The starting design was a 67-residue minibinder whose two helices lay against a mostly helical face of the target, a SatD family protein from Balneolaceae (possibly a single domain of it).

Target: MNKLIVLIADIEDSKKLSNKEREKLQNDLSILLEALNNESRTIVSPYTITLGDEFQAVFKSAEGICTDILKILAGLYPVRVRFSVGVGEINTPINKEQAIGMDGPAFHAARKGIEVLKESGFLFYLGVAGQDLPVIDLINNSLQLLSKQVRGWNKNRLRILYMLKEGADYKAITEELDISKTAFYKNKKAASLDVVRELSENMAGIINHQLKSYY

Starting design: MSRRESEEVRELREIFRKPIRRYFEVVKQGPSSGGDAELVRRLARKAVELYDEFVEQEARRRARRRR

Backbone model:
């Protein structure tokens, strides 16, 4: 059985929204997830809104996940979302049409991470099923630091980062966001976005290495 | 020193002590599989870089409040 990557997401404080605000949020999320499903090259089960204000997807590799997370956070700004990534086997057939009706160690790891995040107040978690490795702890401690940083970011900083991750240069970014060159470089420096980008790429590499391990 | 500033520093220290410790544990364990060890080393280096920049930003914030 091949190892896969499960992303489970949960909208923070959704119960505090009015019914009107919740309806708008769910509509915005639906449009956003449809766009991500159409753009993805690594999804094997598309983003699907499940019970309540939760959604999930399954990936064959990690390199697009951080970009998706940033796009979701930017698109729902200022609403925050918890993201739990679970790596492991999926014991059921893969549903290529909707991310429902599946189960396995990868889903168990991702669901456990959601409960950890609800308790801790952080936004990002990684679980690798059946593994208790120092490198996974290092990733999770780094995700805790990133969570603290990201909670202080404005919408444009989230957008700058995911455009940088997509390979956009400063001209493309400043034109798209309608910001000055000075504002662009101020955001990059103030939030250390080059470091964050490289860290996210290194984390994806570690996750992908776990998928390729033959025993 | 304000409680907000002390609490921020303590919180930062708690969040990031573990990544630094994990980096040194990986280095101390010596070689593992070649690709895996290099990926972990790169991850640890970037995590330390981010921690250092965050601490420096906090120090600047505190200095500006005391001017």
């Amino acid at each position: 059985m091949n190892k896969l990557i499960v992303l489970i997401a949960d909208i923070e404080d959704s119960k505090k929204l009015s019914n009107k605000e919740r309806e708008k949020l769910q509509n915005d999320l639906s449009i956003l997830l449809e766009a991500l499903n159409n753009e993805s090259r690594t999804i094997v089960s598309p983003y699907t809104i499940t019970l309540g204000d939760e959604f999930q997807a399954v990936f064959k590799s990690a390199e697009g996940i951080c970009t998706d997370i940033l796009k979701i956070l930017a698109g729902l700004y200022p609403v925050r979302v918890r993201f739990s990534v679970g790596v492991g086997e999926i014991n059921t057939p893969i549903n290529k049409e909707q991310a429902i009706g599946m189960d396995g160690p990868a889903f168990h790891a991702a669901r456990k991470g959601i409960e950890v995040l609800k308790e801790s107040g952080f936004l990002f978690y990684l679980g690798v099923a059946g593994q208790d490795l120092p490198v996974i702890d290092l990733i999770n401690n780094s995700l805790q630091l990133l969570s603290k940083q990201v909670r202080g970011w404005n919408k444009n900083r989230l957008r700058i980062l995911y455009m940088l991750k997509e390979g956009a240069d400063y001209k493309a970014i400043t034109e798209e966001l309608d910001i000055s060159k000075t504002a662009f470089y101020k955001n990059k420096k103030a939030a250390s976005l080059d470091v964050v980008r490289e860290l996210s790429e290194n984390m994806a590499g570690i996750i992908n290495h776990q998928l390729k391990s033959y025993y | 020193m304000s409680r907000r500033e002390s609490e921020e520093v303590r919180e930062l220290r708690e969040i990031f002590r573990k990544p630094i410790r994990r980096y040194f544990e990986v280095v101390k364990q010596g070689p593992s599989s070649g690709g895996d060890a290099e990926l972990v080393r790169r991850l640890a280096r970037k995590a330390v870089e981010l921690y250092d920049e965050f601490v420096e930003q906090e120090a600047r914030r505190r200095a500006r409040r005391r001017r």

The binder's first helix ran along the target's Pro134 to Lys148 stretch, with salt bridges from Glu11 to target Lys148 and from Arg22 to target Asp137. The second helix set Leu43 and Leu50 against hydrophobic patches, while its polar side chains reached target Ala190, Ser192 and Glu198. All structures and outcomes here are computed predictions, with no experiments to check them.

## Trial 1: Lys46 and Tyr51

The first mutations were lysine 46 to arginine and tyrosine 51 to methionine. Lys46 had formed a salt bridge with target Glu198 and leaned on Leu199; Tyr51 had grazed target Leu145. Predicted affinity fell sharply, and the binder could not be placed reliably. Arginine kept the charge, so shape may have mattered, at either position.

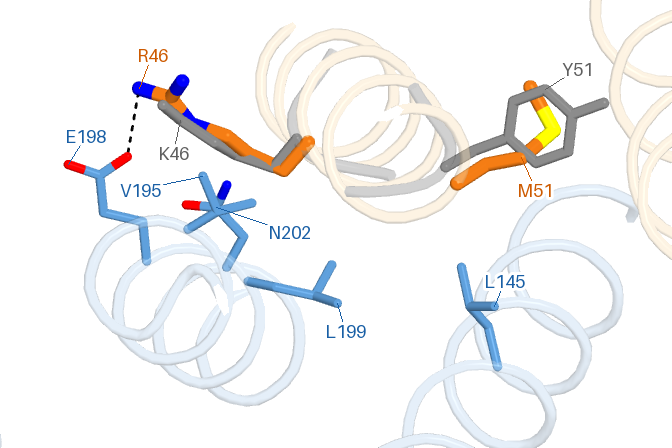
Lysine 46 to arginine and tyrosine 51 to methionine near target Leu145, Glu198 and Leu199, with old side chains gray, new ones orange and target residues blue. Each close-up shows one of several predicted models, with close polar atoms joined by dashes; a bond that most other predictions lack is treated as absent in the text.

## Trial 2: Pro19, Ser33, Leu39 and Gln57

Proline 19 went to arginine, serine 33 to aspartate, leucine 39 to glutamine and glutamine 57 to leucine. On the target, Pro19 had touched Asn141, Leu39 had brushed Gly205 and Ile206, and Gln57 had hydrogen-bonded to the Ala190 backbone. Ser33 had no stable partner. Modelled recognition was much poorer, with no dependable pose. Leucine could not have kept Gln57's hydrogen bond, one of several possible causes.

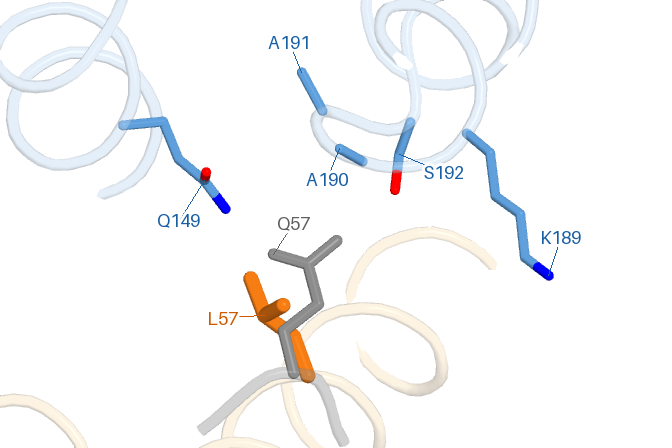
Glutamine 57 to leucine, laid onto the earlier design's pose, near target Lys189, Ala190 and Ser192.

## Trial 3: Ala47

Alanine 47, in light contact with target Leu138, Ser142 and Leu199, became asparagine. This substitution greatly reduced predicted affinity and left the pose uncertain. A larger, polar group was probably hard to accommodate between the two leucines.

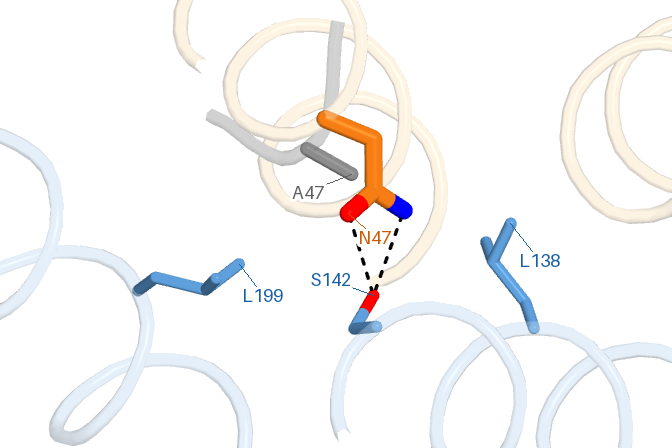
Alanine 47 to asparagine among target Leu138, Ser142 and Leu199.

## Trial 4: Leu39, Arg42, Ala44 and Gln57

This trial changed leucine 39 to tryptophan, arginine 42 to glutamine, alanine 44 to glycine and glutamine 57 to lysine. Leu39 and Ala44 had skimmed target Ile206 and Leu138, respectively, while Arg42's backbone had bonded to target Asn202 and Gln57 to Ala190. The variant was predicted to come out far behind the working design. No trustworthy pose emerged, though tryptophan's bulk and glycine's tendency to loosen helices were both suspects.

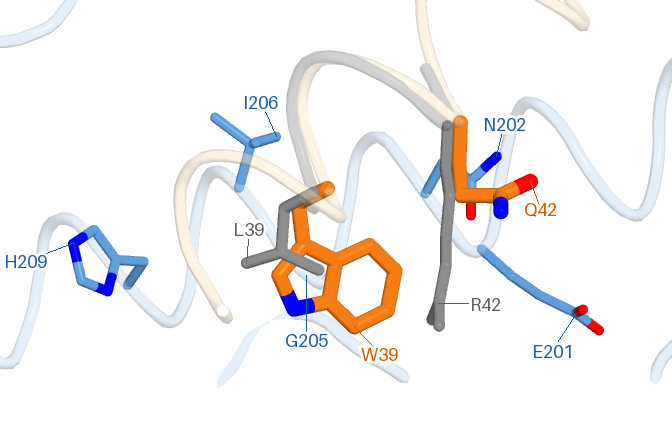
Leucine 39 to tryptophan and arginine 42 to glutamine near target Asn202, Gly205 and Ile206.

## Trial 5: Gln57

Glutamine 57, the partner of target Ala190's backbone, was changed to glutamate alone. Binding dropped in the model, and the pose became unclear. Glutamate has nearly the same shape but cannot donate a hydrogen bond to a backbone carbonyl, a likely explanation.

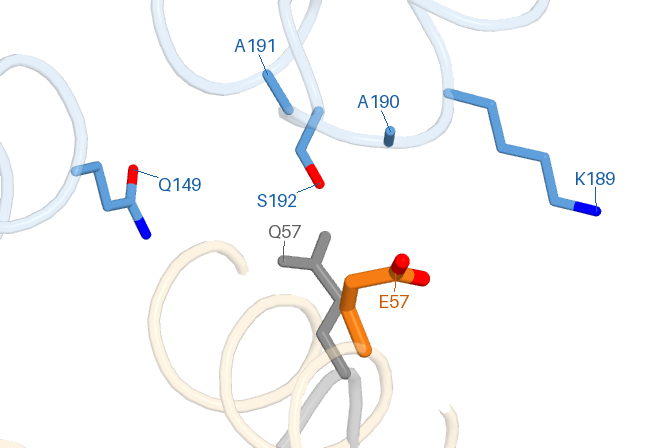
Glutamine 57 to glutamate near target Lys189, Ala190 and Ser192.

## Trial 6: Leu39, Leu43, Tyr51 and Glu53

Leucines 39 and 43 each went to isoleucine, tyrosine 51 to glutamate and glutamate 53 to glutamine. Leu43 had nestled among target Leu138, Ile139, Leu199 and Met203, and Glu53 had bonded to target Ser192; the other two were peripheral. Computed affinity decreased steeply, without a credible pose. Isoleucine's branching may have spoiled the fit at 43, or the new charge may have clashed with target Leu145.

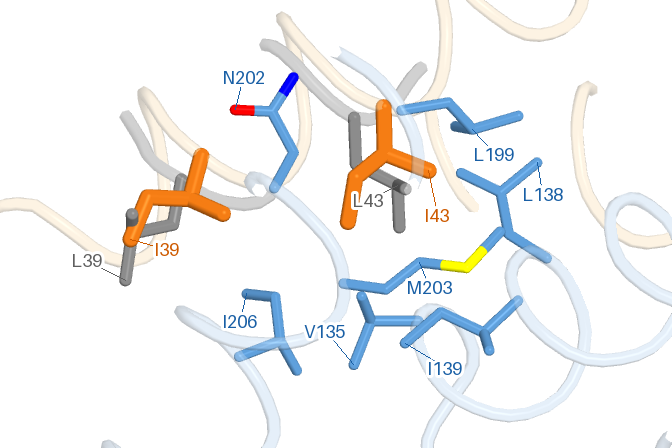
Leucines 43 and 39 to isoleucine near target Leu138, Leu199, Met203 and Ile206.

## Trial 7: Pro19

Proline 19, resting against target Asn141, became valine. Predicted recognition was far better, and this variant became the working design. Valine kept the Asn141 contact. Elsewhere, binder Gln29 reached target Pro134, and Leu43 traded target Ile139 for Ile206. Proline lacks the backbone NH that a helix needs, so replacing it probably let the first helix settle better.

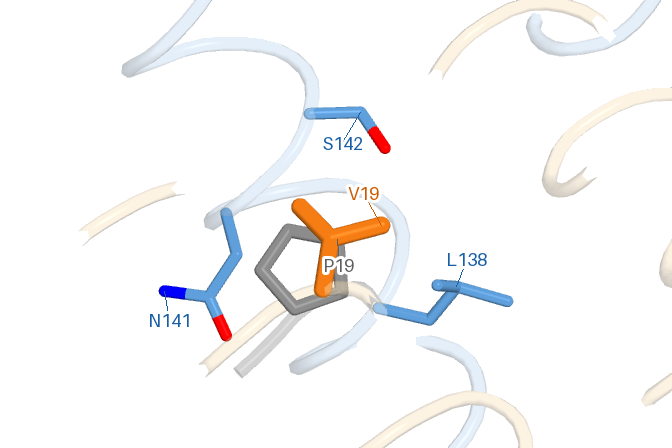
Proline 19 to valine beside target Leu138, Asn141 and Ser142.

## Trial 8: Glu25, Val26, Val40 and Gln57

The mutations were glutamate 25 to alanine, valine 26 to leucine, valine 40 to alanine and glutamine 57 to leucine. Val26 had sat against target Pro134, Val135 and Leu138, a patch that Glu25 and Val40 just reached. Gln57 had bonded to the backbone of target Lys189 and Ala190. These substitutions strongly reduced predicted affinity, leaving no reliable pose. Crowding at 26 or lost hydrogen bonds at 57 could have contributed.

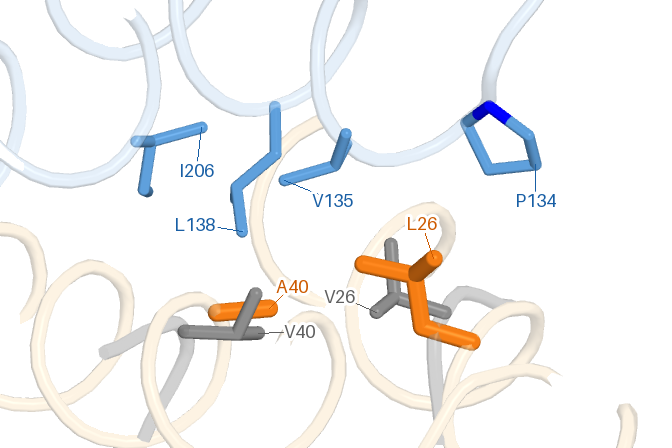
Valine 26 to leucine and valine 40 to alanine near target Pro134, Val135 and Leu138.

## Trial 9: Glu11 and Lys46

Glutamate 11 went to aspartate and lysine 46 to tyrosine. They had made salt bridges with target Lys148 and Glu198, respectively. The model put this variant behind the working design. Aspartate kept its bridge but made less close contact. Tyrosine lay against target Val195, Glu198 and Leu199 with no polar bond, and the binder's hydrogen bonds to Asn202 and Ser192 disappeared. Thinner polar contact may have been the cost.

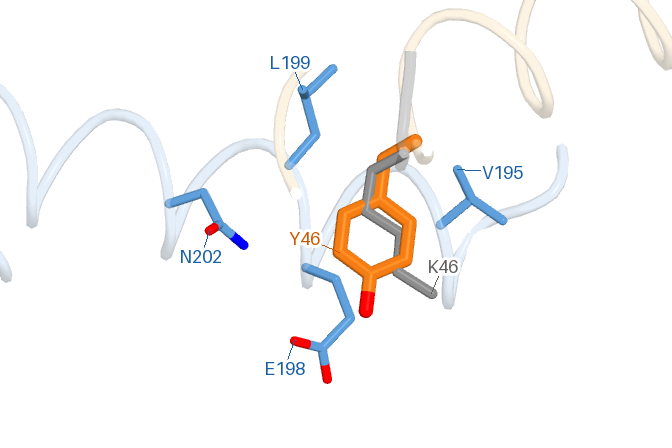
Lysine 46 to tyrosine near target Val195, Glu198 and Leu199.

## Trial 10: Val19, Val26, Ser33 and Lys46

Valine 19 became tyrosine, valine 26 arginine, serine 33 valine and lysine 46 tryptophan. On the target, the valines had touched Asn141 and the Pro134 patch, Ser33 had shared a backbone hydrogen bond with Val135, and Lys46 had paired with Glu198. Binding dropped heavily in the model, which found no convincing placement. Three much larger side chains may have crowded the interface.

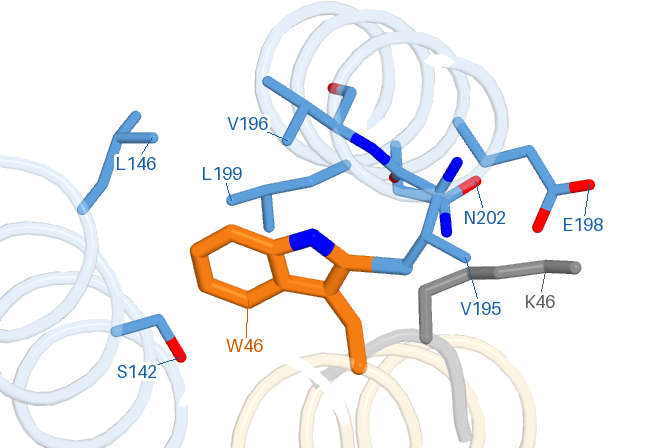
Lysine 46 to tryptophan near target Val195, Glu198, Leu199 and Asn202.

## Trial 11: Val19

Valine 19, against target Asn141, was changed to threonine. Predicted affinity decreased relative to the working design. Threonine still touched Asn141, but binder Lys18 no longer did. Since the shapes are similar, the site probably preferred a methyl to a hydroxyl.

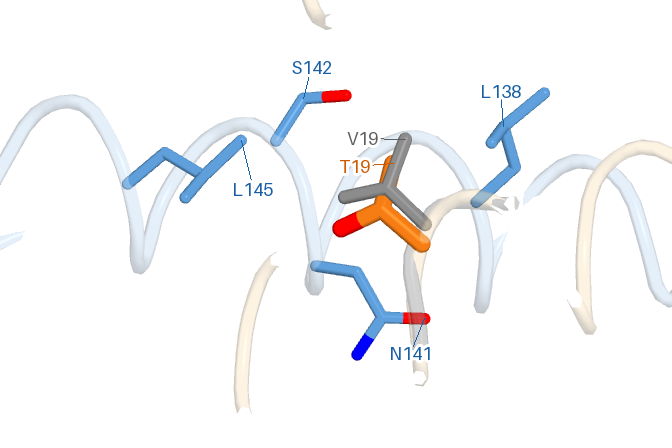
Valine 19 to threonine near target Leu138, Asn141 and Leu145.

## Trial 12: Val19, Arg22, Glu25 and Glu53

Valine 19 went to leucine, arginine 22 to phenylalanine, and glutamates 25 and 53 to threonine. Their respective target partners had included Asn141, Asp137, Pro134 and Ser192. Modelled recognition was much poorer. Leu19 shifted to target Leu138, while Phe22 covered Asp137, Leu138 and Asn141 without a salt bridge. Thr25 pressed on Pro134, and Thr53 kept the Ser192 bond. A nonpolar ring over polar residues may have hurt, but the contacts did not explain so large a loss.

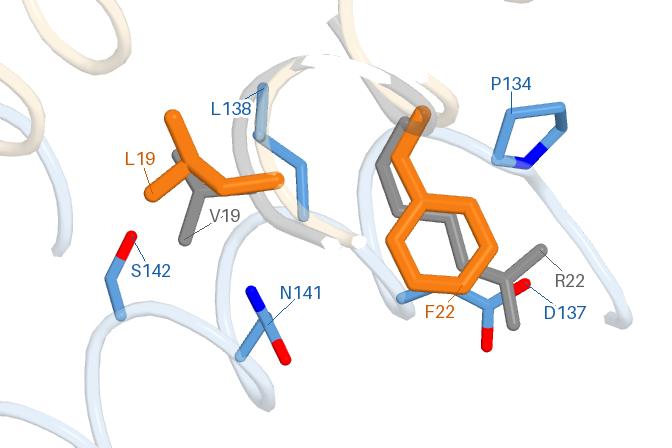
Arginine 22 to phenylalanine and valine 19 to leucine near target Asp137, Leu138 and Asn141.

## Trial 13: Arg22 and Lys46

Arginine 22 became serine and lysine 46 asparagine. The old residues had formed salt bridges with target Asp137 and Glu198. The pair enhanced predicted affinity and joined Val19 in the working design. Ser22 hydrogen-bonded to target Asn141, and Asn46 to target Glu198, Asn202 and the Leu199 backbone. Binder Lys18 gained bonds to Asn141 and Gln144, although Arg42 and Glu53 lost theirs. Short polar side chains may have allowed a closer fit, but neither was tested alone.

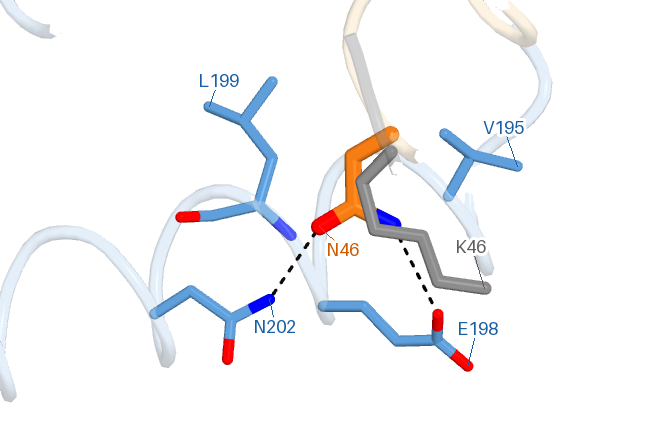
Lysine 46 to asparagine near target Glu198, Leu199 and Asn202.

## Trial 14: Lys18, Arg42, Leu50 and Asp52

Lysine 18 went to arginine, arginine 42 to lysine, leucine 50 to histidine and aspartate 52 to arginine. On the target, Lys18 had engaged Asn141 and Gln144, Arg42 had touched Asn202, and Leu50 had met Leu145 and Val196. Asp52 had no steady partner. The variant was expected to fall behind the working design. Arg18 and Lys42 kept their partners and Arg52 found none, while His50 left Val196 and bonded to target Gln149. Weaker hydrophobic contact there plausibly outweighed the added hydrogen bonds.

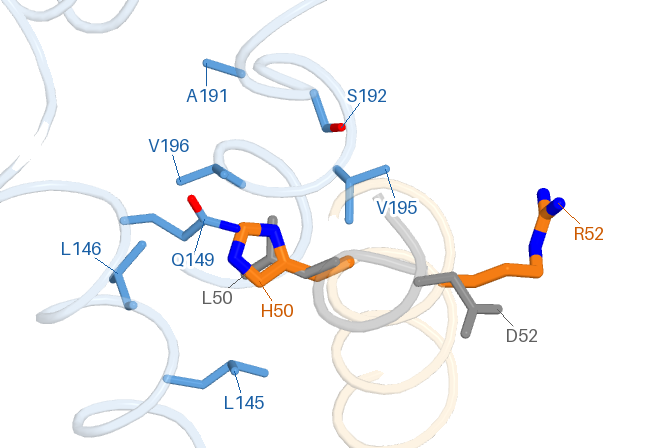
Leucine 50 to histidine and aspartate 52 to arginine near target Leu145, Gln149 and Val196.

## Trial 15: Val26, Asp36, Glu53 and Arg65

Valine 26 became threonine, aspartate 36 proline, glutamate 53 asparagine and arginine 65 alanine. Val26 had covered the target's Pro134 patch, Asp36 had grazed target His209, Glu53 had skimmed the region around target Ser192, and Arg65 had no lasting contact. Binding rose in the model, and all four mutations were kept. Thr26 hydrogen-bonded to the backbone of target Pro134 and Val135, and Asn53 to Ser192 and the Ala190 backbone, which Gln57 now only touched. Pro36 rested on His209, while Ala65 stayed clear. The new bonds probably helped, though no mutation was isolated.

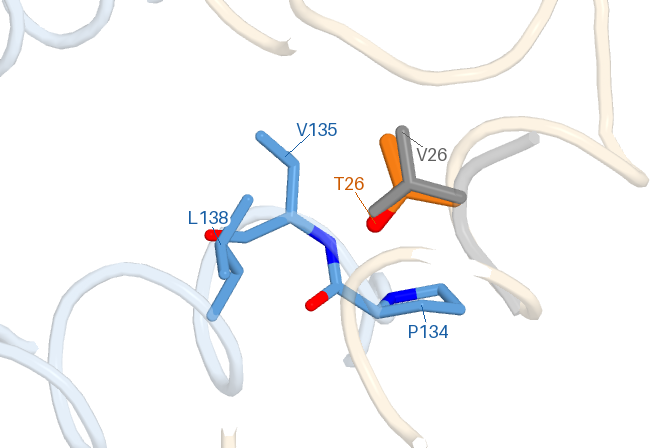
Valine 26 to threonine beside target Pro134, Val135 and Leu138.

## The final design

That variant was the best overall, with a confidently modelled interface and far better predicted binding than the start. It carried Val19, Ser22, Thr26, Pro36, Asn46, Asn53 and Ala65.

Final design: MSRRESEEVRELREIFRKVIRSYFETVKQGPSSGGPAELVRRLARNAVELYDNFVEQEARRRARARR

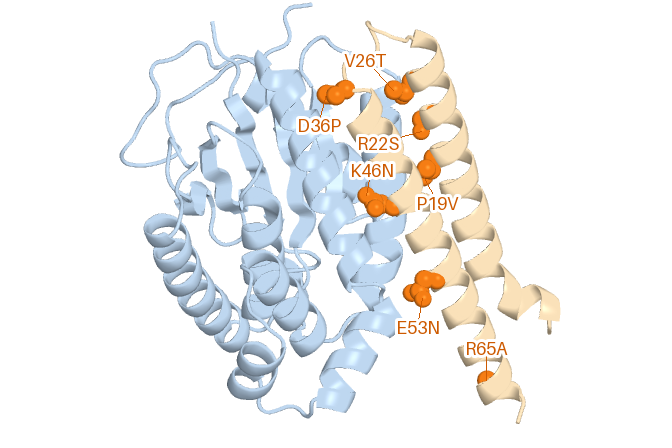
The final complex, with the target pale blue, the binder pale orange and side chains that differ from the start as orange spheres.

The predictions favored a hydrophobic core, with binder Ile15, Leu43 and Leu50 against target Leu138, Leu145, Leu146 and Leu199, and a small alanine at 47. At 19, valine beat both proline and threonine.

Around that core, they favored short hydrogen-bonding side chains, introduced in combinations: Ser22 for target Asn141, Thr26 for the Pro134 and Val135 backbone, Asn46 for Glu198 and Asn202, and Asn53 for Ala190 and Ser192. Binder Glu8 and Glu11 paired with target Lys148.

The clearest things to avoid were proline at 19, asparagine at 47 and glutamate at 57. Bulky replacements at 19, 22, 26 and 46, and histidine at 50, were also disfavored, though only ever tried alongside other mutations.